The binder covers a mostly helical surface of a bacterial F-box domain-containing protein, where leucine, valine and alanine side chains lie among charged groups, most of them acidic. It is a 65-residue minibinder that meets this surface with two helices.

Target sequence: MAREHTGTNRERSEYYGALQDIVDALFAQYGDMDPTIAEAIGAKVRRLDVVVAAEAADLPEELYRIVTLLPPGDYTRARLCTQLNSAIAGHAWGQVYGTVE

Starting binder: PPLTLQQRMRREFRRQLKPIVRAVKERARRAGLTSPEAQRAGLMEIIAIGRTLADNVRYVALANQ

In silico complex, binder last:
Amino acid sequence: MAREHTGTNRERSEYYGALQDIVDALFAQYGDMDPTIAEAIGAKVRRLDVVVAAEAADLPEELYRIVTLLPPGDYTRARLCTQLNSAIAGHAWGQVYGTVE
Amino acid sequence: PPLTLQQRMRREFRRQLKPIVRAVKERARRAGLTSPEAQRAGLMEIIAIGRTLADNVRYVALANQ
Repeated sequence: MAREHTGTNRERSEYYGALQDIVDALFAQYGDMDPTIAEAIGAKVRRLDVVVAAEAADLPEELYRIVTLLPPGDYTRARLCTQLNSAIAGHAWGQVYGTVE
Repeated sequence: PPLTLQQRMRREFRRQLKPIVRAVKERARRAGLTSPEAQRAGLMEIIAIGRTLADNVRYVALANQ
């Protein structure tokens, strides 16, 4: 199949959106909280929680690997999404797996 | 080349976690708990178990070194 410069030239994975689902699940315990208030009270998850959630989601190994490469530390939602989106962009996986917010 | 201690701990953690994930999911499947809410509750249960497991694996690995 010939590729063109516009439109979808990458096929969406059946795991498209799986990372978004993980982020949502990890931060669900904080509910719909004002981002400023969430930051002030330290609404964070551990790197470990992200790894466990990724394992529970049965992610393909390549996607699981970007989770295991997260630097040590605790993550606000914004920091986690920034790190995951950076890895997604580095692999050009935006259309294959989507980004997170 | 030999794995570092941290690499061995991570591999052991994953090895122990996988059957737990499968067991929780199979229990939910047999109970007919397939709604998005039930799937998320199962995920939150697994996360809680993973936190406890990670502490135990770290302790055991360090004690056996």

All structures and changes in binding described here come from computation, not measurement. Each variant is made from, and compared with, the parent sequence, meaning the best design so far. Substitutions are always in the binder.

## Variant 1

On binder helix 1, Arg14 forms salt bridges with target Glu55 and Glu61 and lies against Tyr64, while Val21 touches target Ala56. Is p.Arg14Tyr + p.Val21Trp predicted to bind more strongly than the parent sequence, or more weakly?

Prediction: Far more weakly. No reliable bound arrangement emerges. Lost charge pairing, added bulk or both could be responsible.

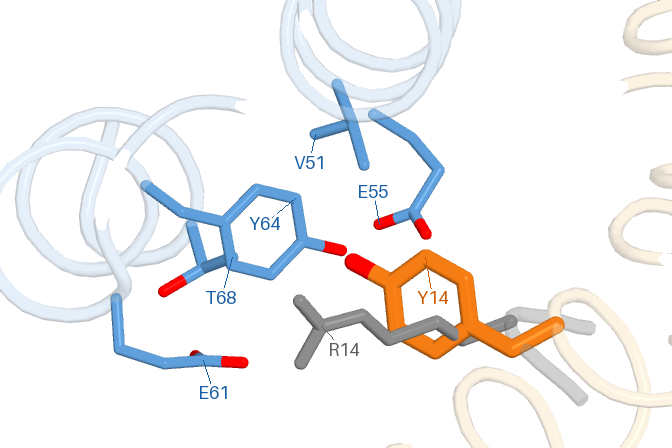
Substitution p.Arg14Tyr overlaid on the parent pose near target Glu55, Glu61 and Tyr64, with the old side chain gray, the new one orange and target residues blue. Here and below, any dashes link polar atoms that lie close in one sampled model; the text counts only contacts that most of the models share.

## Variant 2

Ala54, on binder helix 2, rests against target Leu48. Does p.Ala54Gln improve predicted binding?

Prediction: It appears so, and this becomes the parent sequence. Gln54 still touches Leu48, and binder Ile46 gains contact with target Val52. The longer side chain may help the helix settle more snugly.

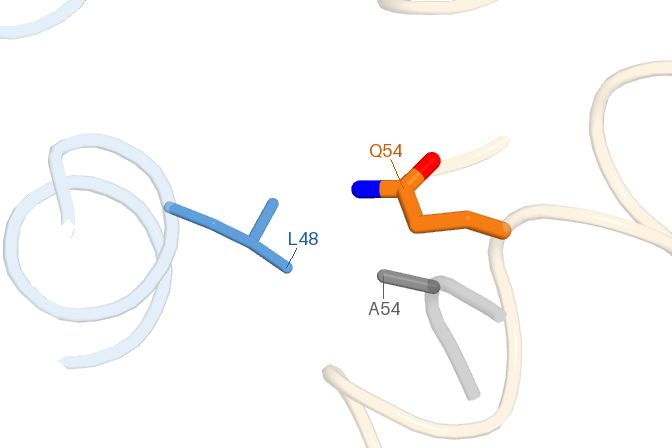
Substitution p.Ala54Gln beside target Leu48.

## Variant 3

The binder's Ala28, on helix 1, has no stable contact with the target. What does p.Ala28Leu do to binding?

Prediction: It enhances modelled binding and is carried forward. Leu28 also lacks a target partner, although binder Arg51 now meets target Leu48. Direct contacts do not explain the gain.

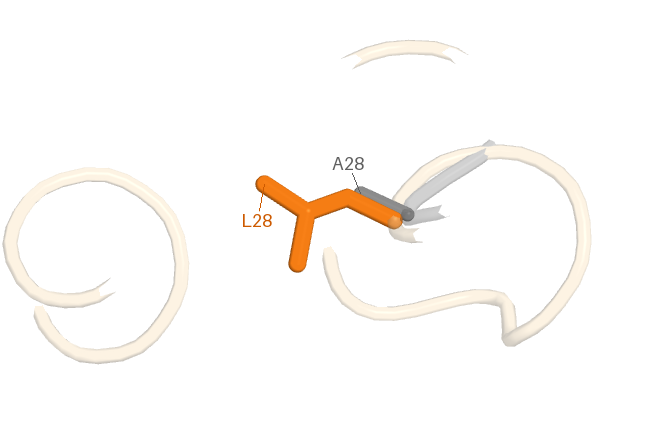
Substitution p.Ala28Leu, with no target residue near enough to show.

## Variant 4

Leu17, on binder helix 1, nestles against target Val52 and Glu55. True or false: p.Leu17Thr is expected to outperform the parent sequence in binding.

Prediction: False, it would fall far short. Thr17 only grazes Glu55 and no longer reaches Val52, while a few contacts shift elsewhere. A short, polar side chain probably cannot replace leucine's hydrophobic packing.

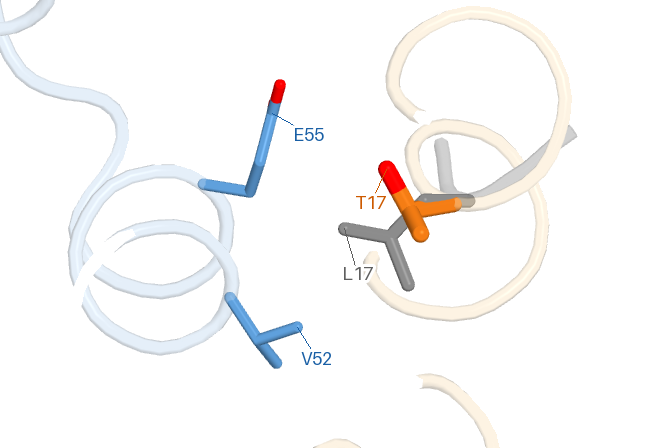
Substitution p.Leu17Thr beside target Val52 and Glu55.

## Variant 5

Binder Arg14 pairs with target Glu55 and Glu61, and Arg40, on binder helix 2, touches the target's Ala28. Is predicted binding impaired by p.Arg14Tyr + p.Arg40Ile?

Prediction: Yes, severely. Ile40 keeps the alanine contact, but Tyr14 trades both salt bridges for packing against target Val51, and binder Lys18 loses its bridge to Glu55. Lost charge pairing is the likely cause, though neither substitution is tested alone here.

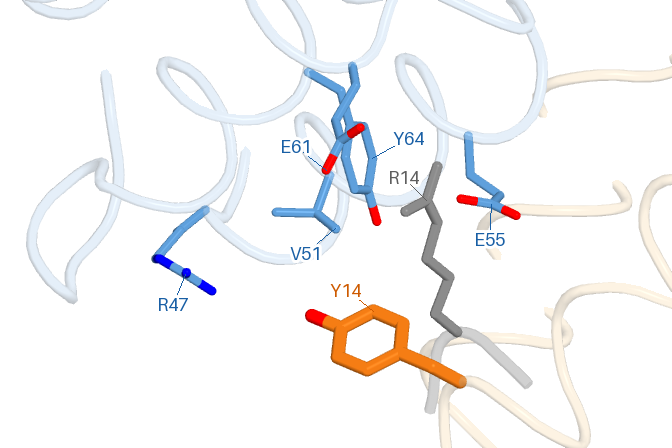
Substitution p.Arg14Tyr among target Val51, Glu55, Glu61 and Tyr64.

## Variant 6

Binder Val21 sits against target Ala56. Which better describes p.Val21Leu: a stronger predicted binder than the parent sequence, or a weaker one?

Prediction: A much weaker one. Leu21 reaches target Glu55 as well as Ala56, but binder Lys18 and Arg51 lose their packing against target Glu55 and Leu48, respectively. Leucine's shape may crowd a closely fitted site.

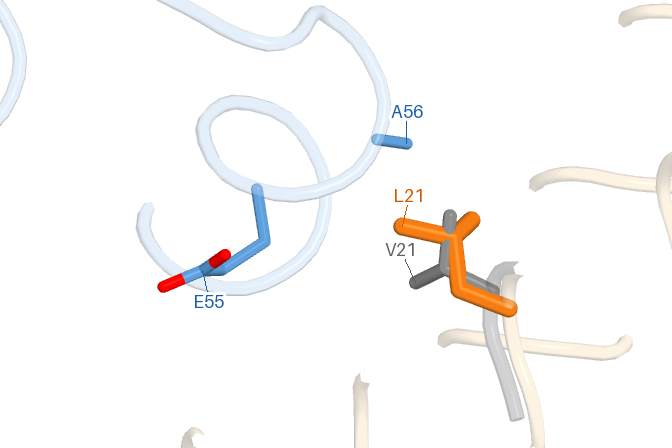
Substitution p.Val21Leu beside target Glu55 and Ala56.

## Variant 7

On binder helix 1, Phe13 covers target Leu48 and Val52, and Leu17 touches target Val52 and Glu55. Is the binder improved by p.Phe13Ile + p.Leu17Phe?

Prediction: It appears not; computed binding worsens sharply. The binder cannot be placed on the target with confidence. Both positions remain hydrophobic, suggesting that shape matters at one or both.

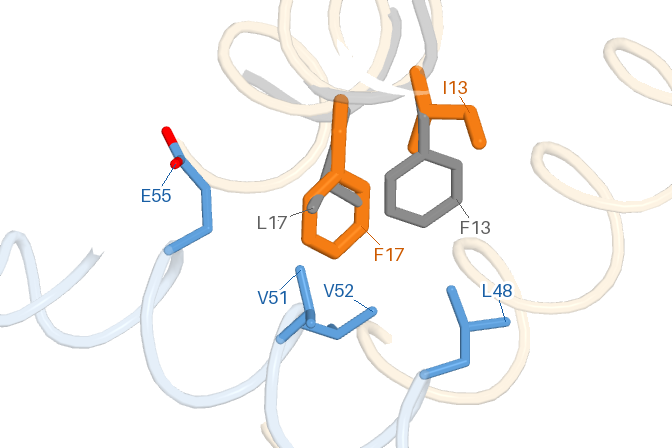
Substitutions p.Phe13Ile + p.Leu17Phe overlaid on the parent pose near target Leu48, Val51, Val52 and Glu55.

## Variant 8

On binder helix 2, Arg40 touches target Ala28, while Tyr59 has no lasting target contact. What does p.Arg40Gln + p.Tyr59Arg do to binding?

Prediction: It enhances modelled binding, and both substitutions join the parent sequence. Gln40 hydrogen-bonds to the backbone of target Ala25, while Arg59 finds no steady partner. The new bond or an indirect effect of Arg59 could help, but their contributions cannot be separated.

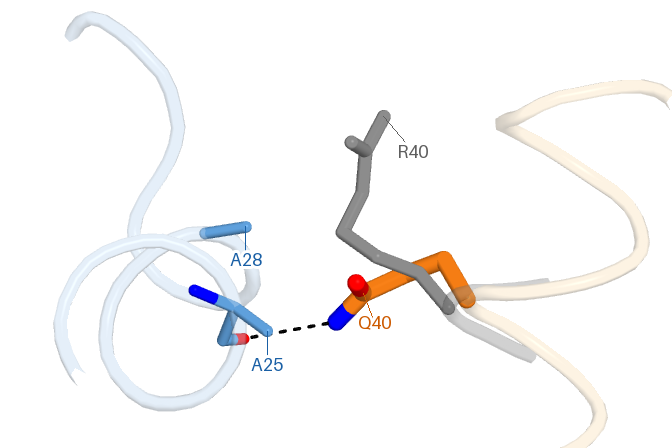
Substitution p.Arg40Gln beside target Ala25 and Ala28.

## Variant 9

Binder Val21 still rests on target Ala56. True or false: p.Val21Ile is expected to bind better than the parent sequence.

Prediction: False, the two would roughly tie, so valine stays. Ile21 touches target Glu55 and Ala56, as leucine does, so those contacts do not explain the difference. Isoleucine may fit because it branches at the beta carbon, like valine.

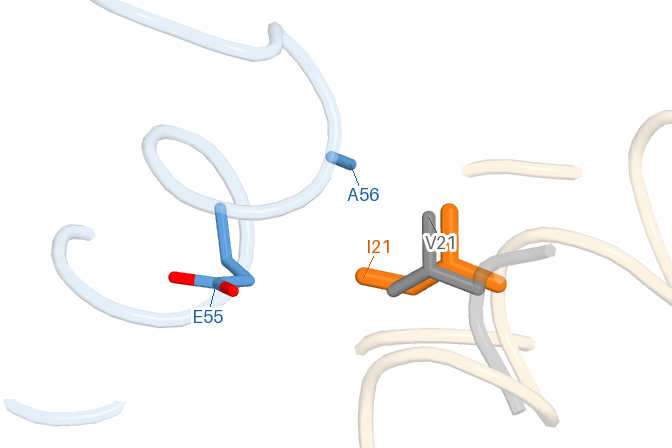
Substitution p.Val21Ile beside target Glu55 and Ala56.

## Variant 10

Arg10, on binder helix 1, lies near the similarly charged target Arg47, and binder Gln40 bonds to the backbone of target Ala25. Is binding impaired by p.Arg10Ala + p.Gln40Asn?

Prediction: No, computed binding is preserved, and the parent sequence stays. Ala10 makes no stable target contact, while Asn40 keeps the backbone bond. The shorter amide seems an adequate replacement.

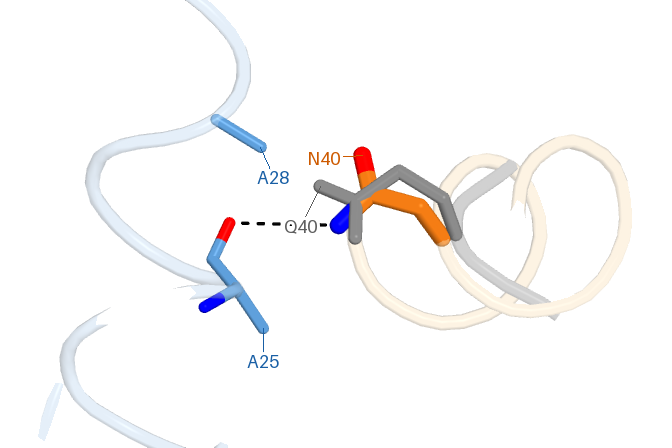
Substitution p.Gln40Asn beside target Ala25 and Ala28.

## Variant 11

Binder Gln40 hydrogen-bonds to target Ala25. Is p.Gln40Asp a stronger predicted binder than the parent sequence, or a weaker one?

Prediction: Neither; it is about equivalent and is not kept. Asp40 only brushes target Ala25 and Ala28, while binder Leu43 gains contact with Ala25. The hydrogen bond appears dispensable.

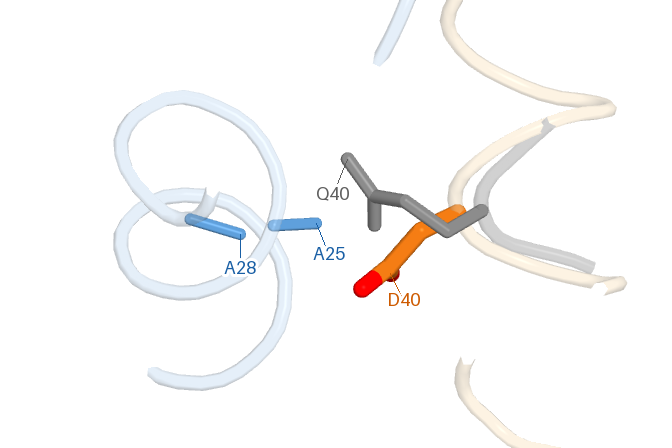
Substitution p.Gln40Asp beside target Ala25 and Ala28.

## Variant 12

Arg51, on binder helix 2, forms a salt bridge with target Asp49 but also lies against the positive target Arg46. Is the binder improved by p.Arg51Trp?

Prediction: It appears not; modelled binding worsens. Trp51 touches target Arg46 and Leu48 and hydrogen-bonds to Asp49. The salt bridge is probably worth more than the added packing and the relief from like charges.

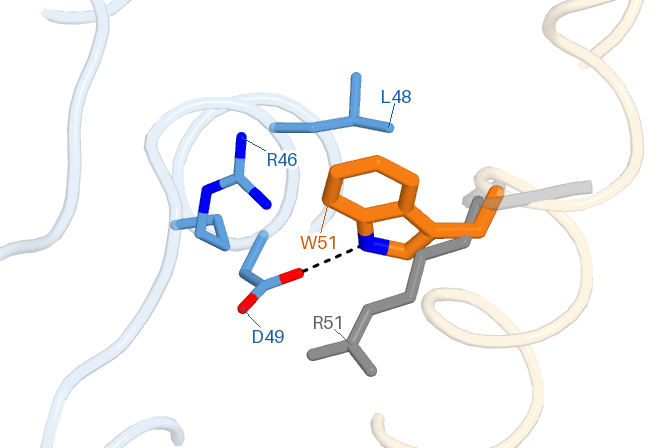
Substitution p.Arg51Trp among target Arg46, Leu48 and Asp49.

## Variant 13

The amide of binder Gln40 reaches the target backbone at Ala25. What does p.Gln40Ile do to binding?

Prediction: It leaves computed binding essentially unchanged, and glutamine stays. Ile40 gives up the hydrogen bond and leans on target Ala28. This site seems to accept polar and nonpolar side chains alike.

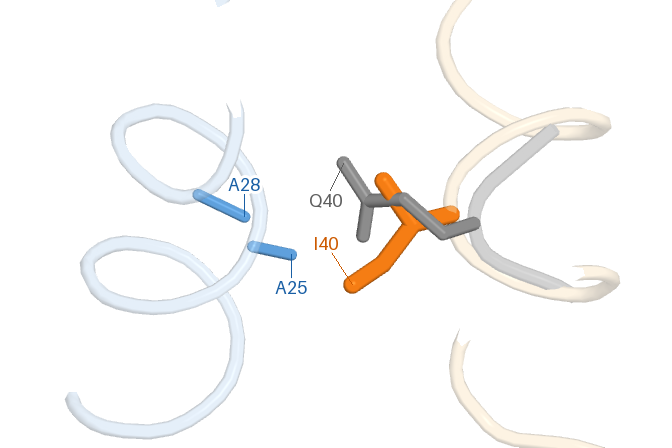
Substitution p.Gln40Ile beside target Ala25 and Ala28.

## Variant 14

Binder Arg14 engages target Glu55, Glu61 and Tyr64, and binder Gln54 touches target Leu48. True or false: p.Arg14Asn + p.Gln54Ser is expected to outperform the parent sequence.

Prediction: False, it would underperform. Ser54 retains the Leu48 contact, but Asn14 merely skims target Val51 and Tyr64. The missing salt bridges are the likelier cause, although serine may contribute.

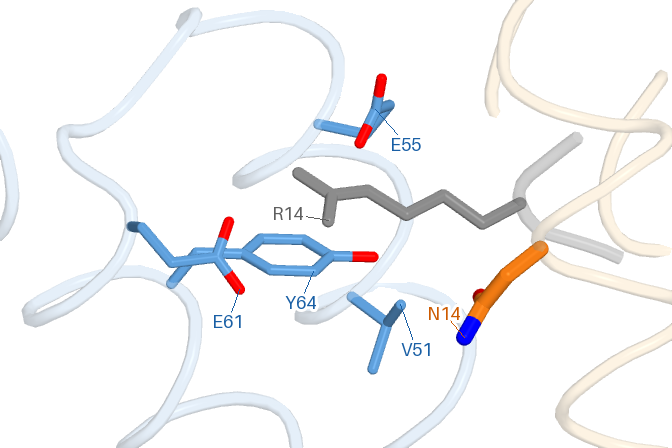
Substitution p.Arg14Asn among target Val51, Glu55, Glu61 and Tyr64.

## Variant 15

Binder Arg10 places a positive charge near target Arg47. Is binding impaired by p.Arg10Ala alone?

Prediction: No, modelled binding is preserved, and the parent sequence stands. Ala10 has no consistent target partner. Removing the like-charge pair brings no clear benefit, so any repulsion is probably small.

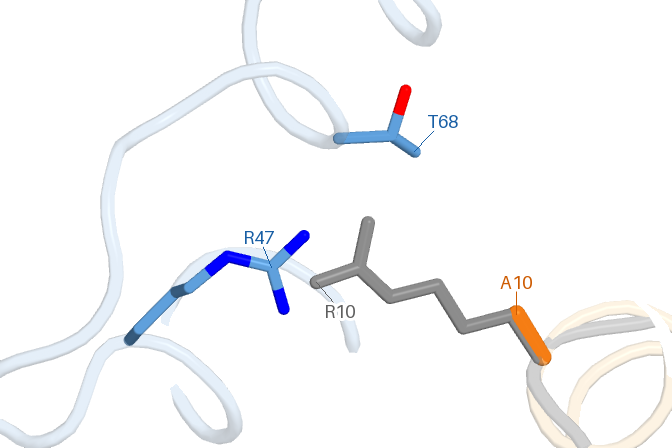
Substitution p.Arg10Ala near target Arg47 and Thr68.

## Variant 16

Binder Arg14 bridges target Glu55 and Glu61, while binder Leu17 lies on target Val52 and Glu55. Which better describes p.Arg14Lys + p.Leu17Phe: a stronger predicted binder than the parent sequence, or a weaker one?

Prediction: A far weaker one. Lys14 pairs only with Glu55, and Phe17 spreads onto target Ala56. The binder shifts, and its Phe13 leaves target Leu48. Lysine's shorter reach, the ring's bulk or both may be responsible.

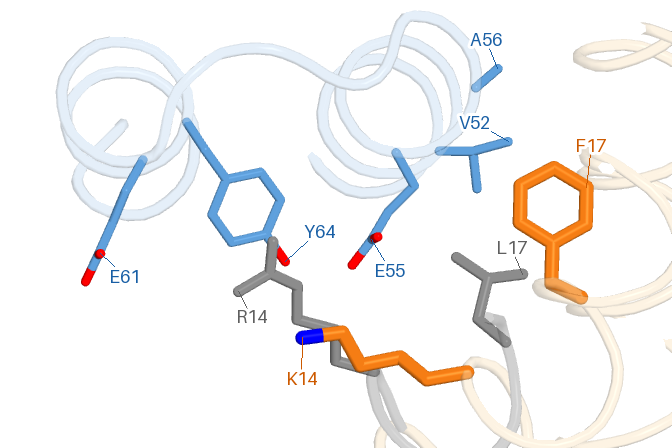
Substitutions p.Arg14Lys + p.Leu17Phe among target Val52, Glu55, Ala56, Glu61 and Tyr64.

## Variant 17

Lys25, on binder helix 1, touches target Ala56, hydrogen-bonds to its backbone and forms a salt bridge with target Asp58. Is the binder improved by p.Lys25His?

Prediction: It appears not; computed binding hardly changes, and lysine stays. His25 keeps only the packing against Ala56. The lost polar contacts may add little because water competes for them.

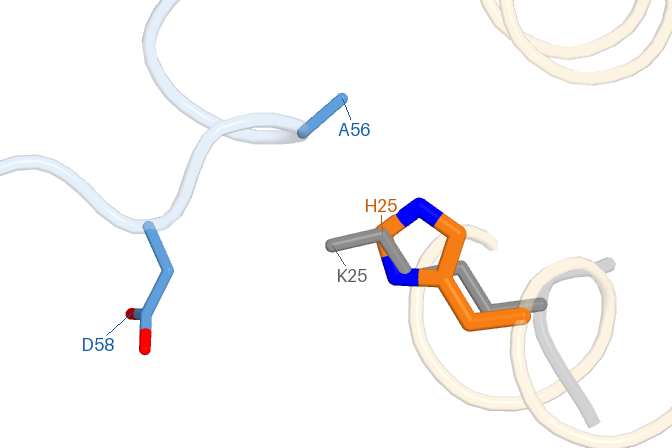
Substitution p.Lys25His beside target Ala56 and Asp58.

## Variant 18

Binder Arg10 sits near target Arg47, and binder Gln54 meets target Leu48. What does p.Arg10Ala + p.Gln54Ala do to binding?

Prediction: It leaves modelled binding about the same and is not kept. Ala10 has no steady partner, while Ala54 and now binder Arg51 touch Leu48. Neither long side chain seems necessary here.

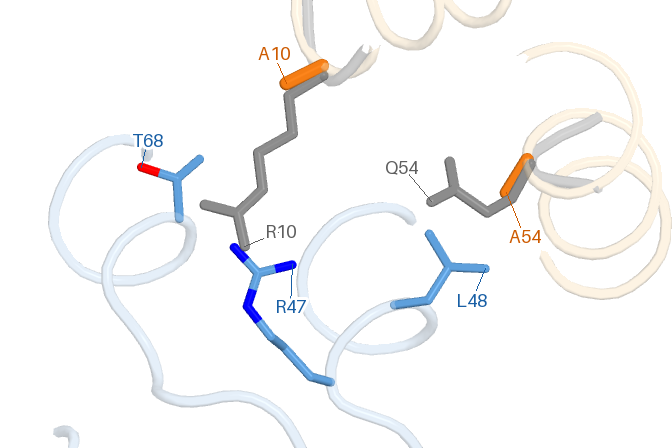
Substitutions p.Arg10Ala + p.Gln54Ala near target Arg47, Leu48 and Thr68.

## Variant 19

Binder Gln54 lies against target Leu48. True or false: p.Gln54Ala alone is expected to outperform the parent sequence.

Prediction: False, the two would about tie, and glutamine stays. Ala54 keeps the Leu48 contact, and binder Arg51 gains one. Glutamine's advantage in variant 2 may depend on the rest of the sequence, which has since changed.

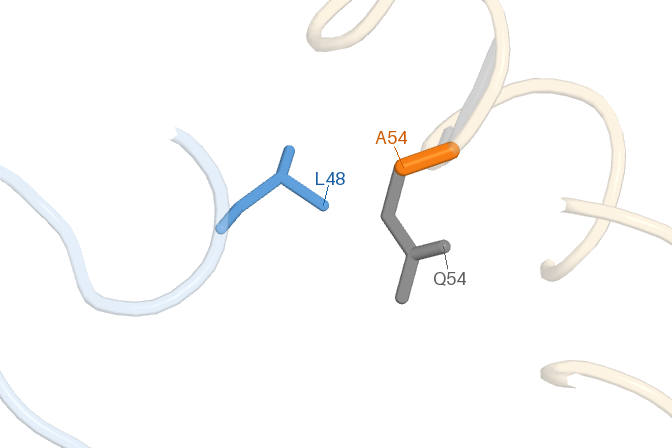
Substitution p.Gln54Ala beside target Leu48.

## What this target wants from a binder

The best design overall is variant 8, carrying p.Ala28Leu + p.Arg40Gln + p.Ala54Gln + p.Tyr59Arg. It is predicted to bind far better than the starting binder, and its interface is modelled with confidence.

Final sequence: PPLTLQQRMRREFRRQLKPIVRAVKERLRRAGLTSPEAQQAGLMEIIAIGRTLQDNVRRVALANQ

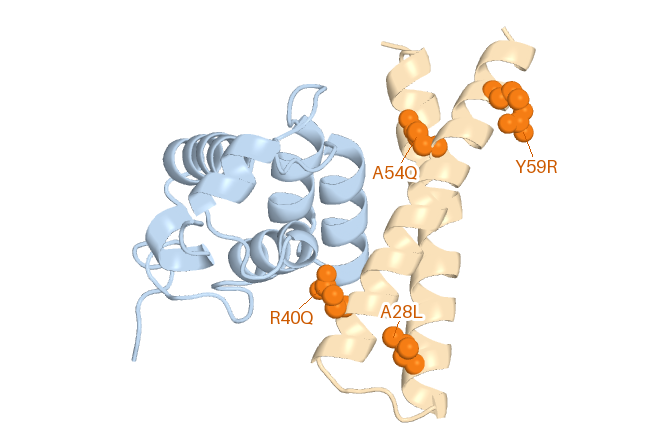
The whole final complex, with the target pale blue, the binder pale orange and side chains that differ from the start as orange spheres.

The predictions favor a closely fitted hydrophobic strip on binder helix 1, with Phe13, Leu17 and valine or isoleucine at position 21 covering target Leu48, Val52 and Ala56. They also favor binder Arg14 facing target Glu55 and Glu61, and binder Arg51 facing target Asp49. The evidence for Phe13 and Arg14 comes only from paired substitutions. Binder Lys18, Leu43, Ile46 and Ile47 add contacts but are never varied.

Leucine at binder position 28 helps predicted binding without a steady target contact, while positions 10, 25, 40 and 54 accept some alternatives. The predictions argue against threonine at 17, leucine at 21 and tryptophan at 51 and, less certainly, against aromatic rings at 17 or 21 and replacements for Arg14 that cannot pair with both target glutamates.